# A helical minibinder against B9 domain-containing protein 2

A loop tryptophan stands beside a face of aromatic and polar strand residues on the target, the C2 B9-type domain of human B9 domain-containing protein 2.

Target sequence: AEVHVIGQIIGASGFSESSLFCKWGIHTGAAWKLLSGVREGQTQVDTPQIGDMAYWSHPIDLHFATKGLQGWPRLHFQVWSQDSFGRCQLAGYGFCHVPSSPGTHQLACPTWRPLGS

Starting binder: MSNGERAAIILHMLLVAEEQLKRVAKKDPRKARRLKRRLKRLRRETKRIDRKSKSGEYSPRRAYRKLMRVPNKAARVMEAIQEIAN

Predicted complex (target, then binder):
Amino acid sequence: AEVHVIGQIIGASGFSESSLFCKWGIHTGAAWKLLSGVREGQTQVDTPQIGDMAYWSHPIDLHFATKGLQGWPRLHFQVWSQDSFGRCQLAGYGFCHVPSSPGTHQLACPTWRPLGS
Amino acid sequence: MSNGERAAIILHMLLVAEEQLKRVAKKDPRKARRLKRRLKRLRRETKRIDRKSKSGEYSPRRAYRKLMRVPNKAARVMEAIQEIAN
């Protein structure tokens, strides 16, 4: 069987940091083979001008072959901030499963923010 | 969400961190070995907390508090990995 994962990382909300980017990746089980696309990536830095919403509109376009449902694809996201000296701090981490039903889905993946950072 | 589900998510975060560490290990092999050991300890800690929660040794609230400290420690490791990459 074959599965297409096509969409975009629109953005992230609730982060007060001024310069944000997202690193992402997708994990699958051993029975899944990537036929096309890149299973990880990094967005450009966005500096929100109004509010606390970063916008990246970063595309994801992946094509898998699989022999079964074990090891269903999981997306992970790392929200990073960058200061004026280029130092990076992890602002949040999250993940979610790719929806198993066909169709278009809008996902809001909650993130865990490090305490005391 | 249950504490078992929280532990599984934390273990996934640690797996991602280890994969990222492997990509940069050649740039600083000594630091990479130290960071790999830290990730291994965090994985063991998470599994231990999950076991004690399932056995009833930890109350659900106590297990929750102990589990939620692990992502903070993992974040520090991930930041150190990023610094090697830079």

That tryptophan, Trp112, initially touches binder Ile9 and Ile10 in helix 1 and Pro71 in helix 3. Both helices also reach the strands. All structures and binding changes here are computed, not measured. Each variant is compared with its parent, the best design so far.

## The Trp112 loop and the polar strand residues

M68Q/P71L, in helix 3, is predicted to improve binding greatly and becomes the parent. Met68 has no steady contact, whereas Gln68 lies against target Trp112 and Leu115 and hydrogen-bonds to Trp112 and the Arg113 backbone. Leu71 keeps proline's contact with Trp112 and adds target Pro114. Removing a proline may also steady the helix, but neither replacement is tested alone.

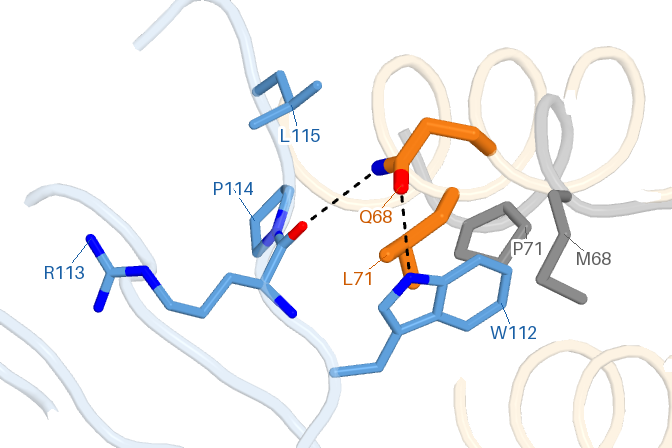
M68Q/P71L, with old side chains in gray, new ones in orange, and target Trp112, Arg113, Pro114 and Leu115 in blue. The close-ups each come from a single predicted structure, whose polar contacts are dashed; the text counts only contacts that most of the models share.

R23K, in helix 1, leaves predicted binding about the same and is not retained. Either positive side chain forms a salt bridge with target Glu40.

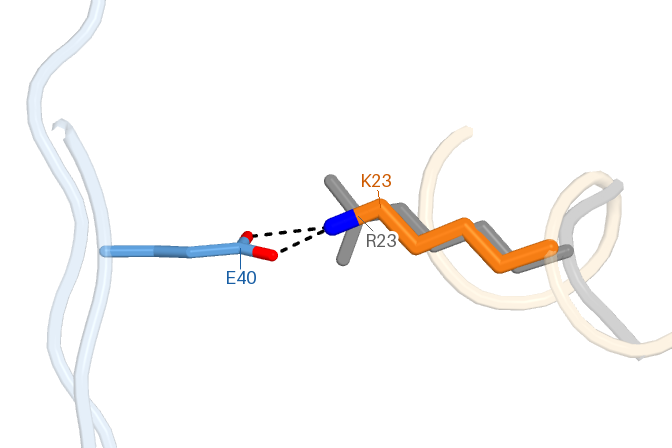
R23K beside target Glu40.

R76L/E79H, in helix 3, is a far poorer predicted binder. Leu76 cannot make arginine's hydrogen bond to the target Leu115 backbone. His79 bonds to the backbone of target Cys88 instead of Leu90 and leaves Trp80. Either loss could contribute.

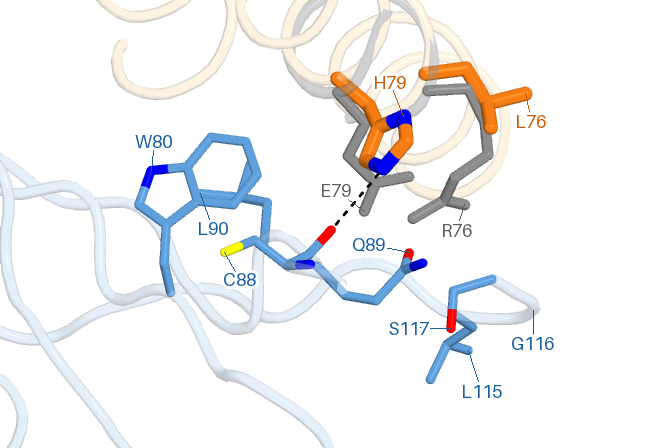
R76L/E79H with target Trp80, Cys88, Leu90 and Leu115.

H12E/Q68R/L71F/E79D is predicted to destabilize the complex. In helix 1, Glu12 pairs with target Arg74 and bonds to His27, but gives up His76 and Tyr93. Phe71 reaches more target residues, while the shorter Asp79 loses target Trp80. Arg68 only grazes the loop, and the missing glutamine hydrogen bonds may help offset the gains.

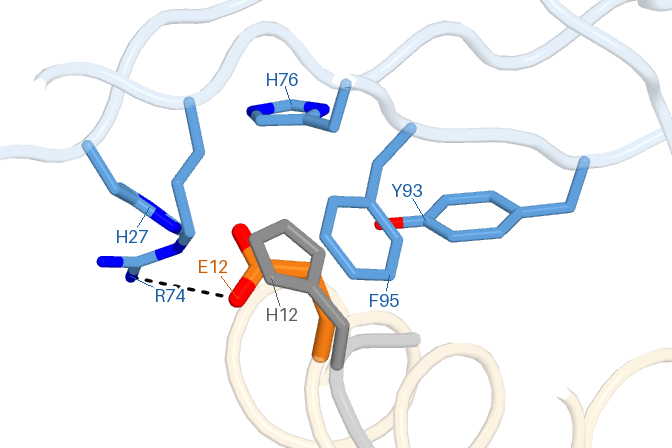
H12E among target His27, Arg74, His76, Tyr93 and Phe95.

G4A/R23K/E45R/Q82E is a better predicted binder, and all four replacements carry forward. In helix 3, Glu82 turns a hydrogen bond with target Lys23 into a salt bridge while staying against Trp80. This charge pairing is a plausible cause, though not an isolated one. Binder positions 4 and 45 make no steady contact, and binder Lys23 keeps the bridge to target Glu40.

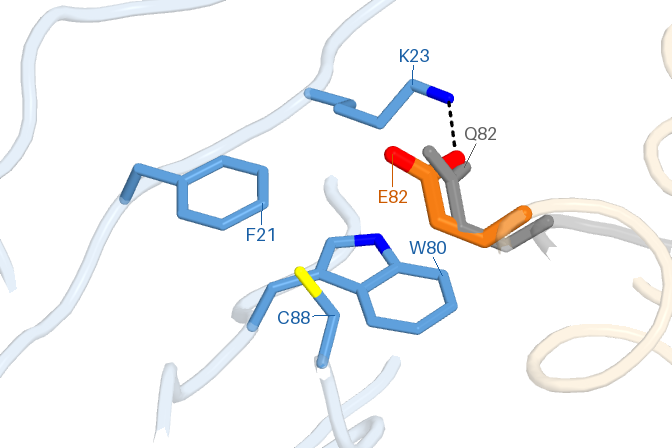
Q82E near target Lys23 and Trp80.

With R61K, predicted binding is essentially unchanged, and the parent stands. Neither side chain at this helix 3 position touches the target consistently.

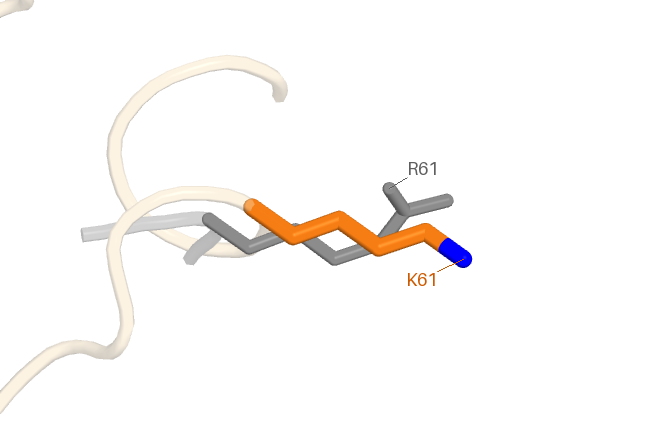
R61K, with no target residue close enough to draw.

## The strand face around His27 and His76

H12L/M13L/V16N/Q20N, all in helix 1, is predicted to impair binding severely. Leu12 cannot reproduce histidine's hydrogen bonds to target His27 and Tyr93, and binder Glu19 also loses His27. Asn16 trades contact with target His76 for a hydrogen bond to Gln78, which Leu13 now touches too. Position 20 loses only marginal contacts. The broken polar network may explain the decline.

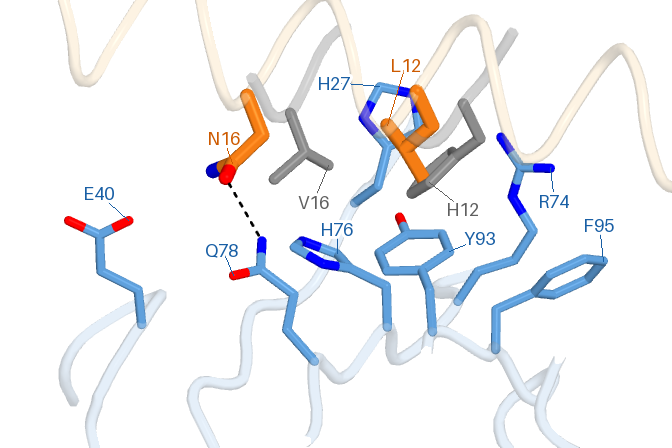
H12L and V16N with target His27, His76, Gln78 and Tyr93.

H12E/V16A/E19R/R76K gives a much poorer predicted binder. Glu12 again pairs with target Arg74, and Arg19 keeps the bond to His27. However, Glu12 leaves target His76, the small Ala16 scarcely reaches it, and Lys76 loses the bond to the target Leu115 backbone. The new salt bridge apparently cannot compensate.

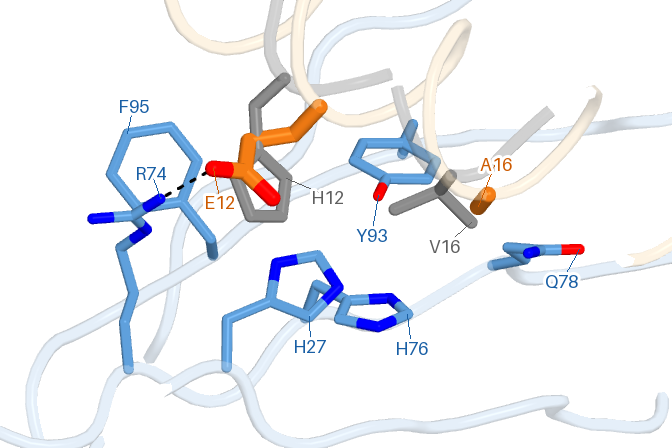
H12E and V16A facing target His27, Arg74, His76 and Tyr93.

The reversal K23R has little effect on predicted binding, so the binder keeps lysine. The salt bridge to target Glu40 again survives the exchange.

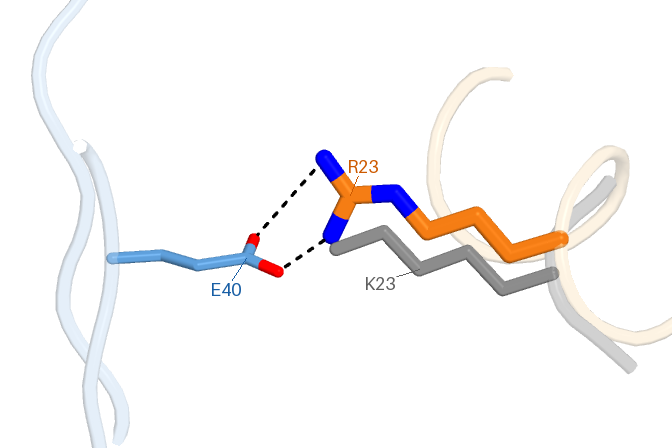
K23R beside target Glu40.

## Where the helices flank Trp112

H12D/M13Y/Q68F/L71I is predicted to destabilize the complex greatly. The binder cannot be placed reliably, so its new contacts offer no explanation. The variant does remove both His12 and Gln68, which hydrogen-bond to the target's strands and loop in the parent.

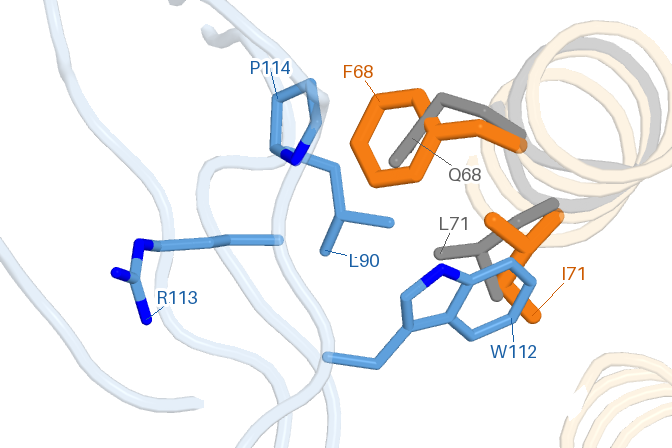
Q68F and L71I near target Trp112, Arg113 and Pro114, with the old binder laid onto the new pose.

I10V is predicted to improve binding slightly and becomes the parent. The smaller valine in helix 1 still touches target Trp112, and binder Tyr64 and Leu67 now meet that residue too. Trimming one carbon may let helix 3 settle closer.

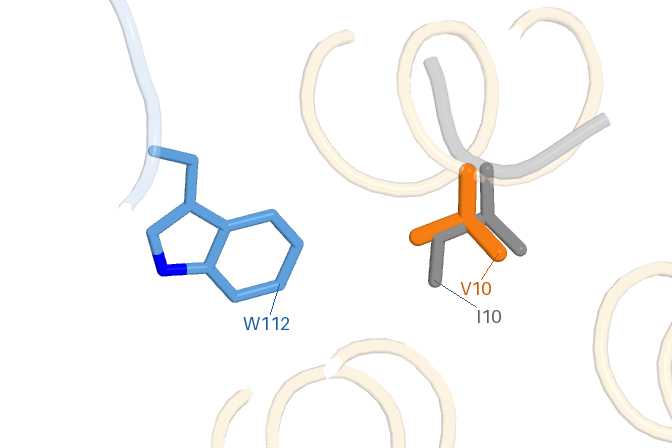
I10V next to target Trp112.

Y64N/Q68R is a poorer predicted binder. Asn64 only brushes target Trp112, and binder Leu67 loses it. Arg68 keeps the bond to the target Arg113 backbone but not the one to Trp112. Together these changes suggest a looser enclosure of the tryptophan.

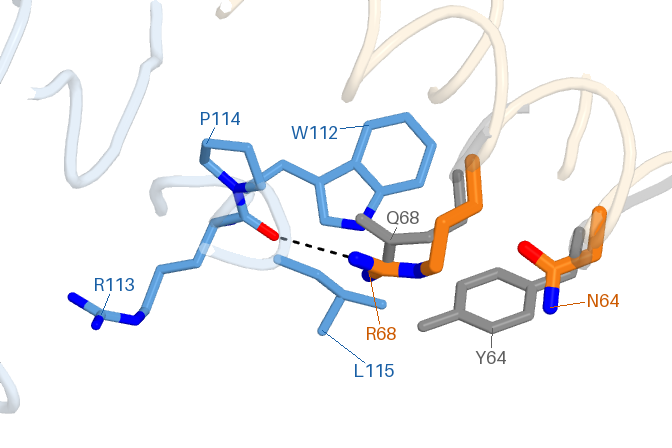
Y64N/Q68R with target Trp112, Arg113, Pro114 and Leu115.

V16A/K23R/L71F/N72E is predicted to impair binding sharply. Phe71 adds target Tyr93, and Arg23 keeps its salt bridge. Glu72, however, touches target Ser117 instead of bonding to the Leu115 backbone, perhaps because glutamate lacks asparagine's hydrogen-bond donor. Ala16 hardly reaches target His76, and binder His12 loses both its hydrogen bonds, so both helices may share the cost.

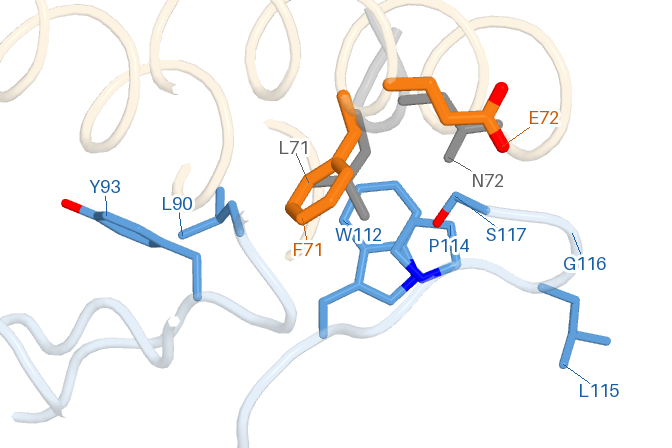
L71F and N72E among target Tyr93, Trp112, Leu115 and Ser117.

For V16Q/Q68L, the prediction is a much less stable complex. Gln16 still meets target His76, but binder His12 and Glu19 lose their bonds to target His27. Leu68 rests against target Trp112 and Leu115 without glutamine's hydrogen bonds, suggesting that nonpolar contact alone may not suffice there.

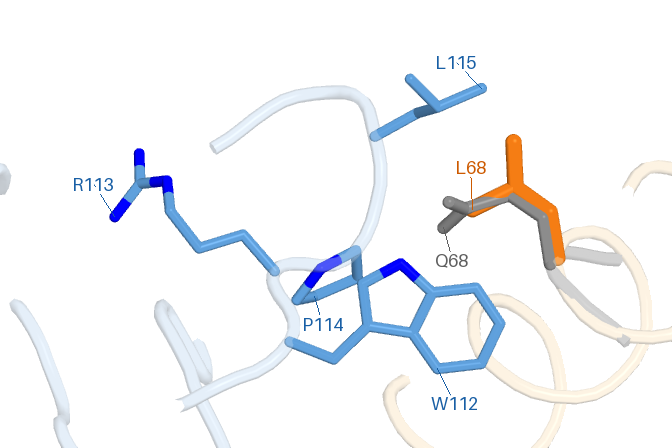
Q68L beside target Trp112, Arg113 and Leu115.

R6W/A8W, in helix 1, yields a far poorer predicted binder. Trp6 touches target Trp112 as arginine does, and Trp8 lies against target Arg74 and Phe95, where alanine only skims Phe95. Although some contacts form elsewhere, binder Val10, His12 and Glu19 lose packing against target Trp112, Phe95 and His27, respectively. The bulky rings may displace the helix.

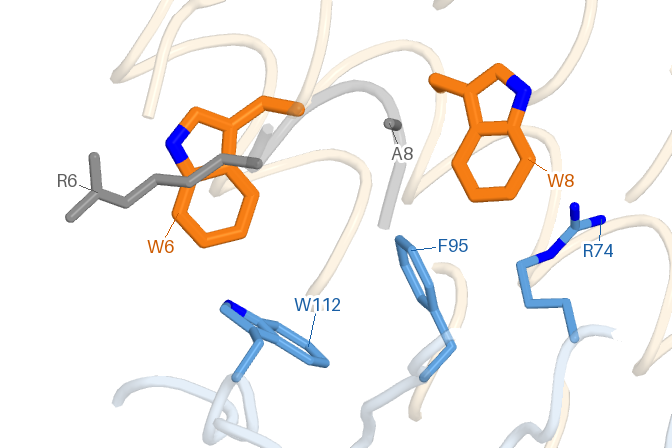
R6W/A8W with target Arg74, Phe95 and Trp112.

## The whole interface

The best design carries G4A/I10V/R23K/E45R/M68Q/P71L/Q82E and is a far better predicted binder than the starting design, with a confidently modelled interface.

Final binder: MSNAERAAIVLHMLLVAEEQLKKVAKKDPRKARRLKRRLKRLRRRTKRIDRKSKSGEYSPRRAYRKLQRVLNKAARVMEAIEEIAN

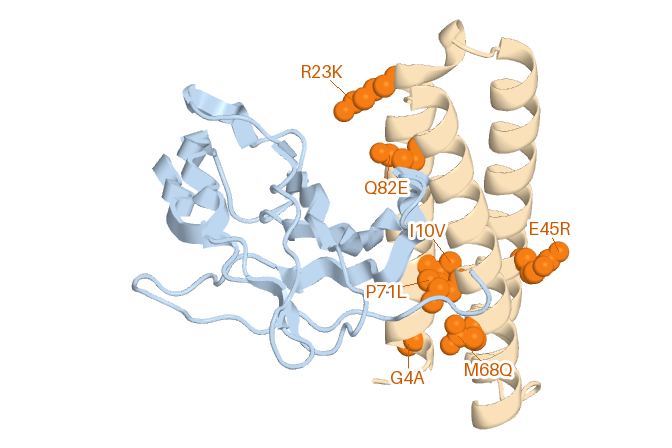
The final complex, with the target in pale blue, the binder in pale orange and side chains that differ from the start as orange spheres.

The predictions favor a binder that surrounds target Trp112 with Arg6, Val10, Tyr64, Leu67 and Leu71, and adds the hydrogen-bonding amide of Gln68. Further along helix 3, they favor polar side chains that reach the target backbone: Asn72 and Arg76 at Leu115, and Glu79 at Leu90. On the strands, the preferred binder has His12 bonding to target His27 and Tyr93, and a compact, nonpolar Val16 against His76. Charges are complementary, with binder Glu82 facing target Lys23, and either lysine or arginine at binder position 23 facing target Glu40.

The predictions disfavor variants that strip these hydrogen bonds, make position 16 smaller or polar, or put tryptophans at positions 6 and 8, even when new contacts appear. Most of these preferences rest on combined replacements, so they are firmer as a pattern than for any single position.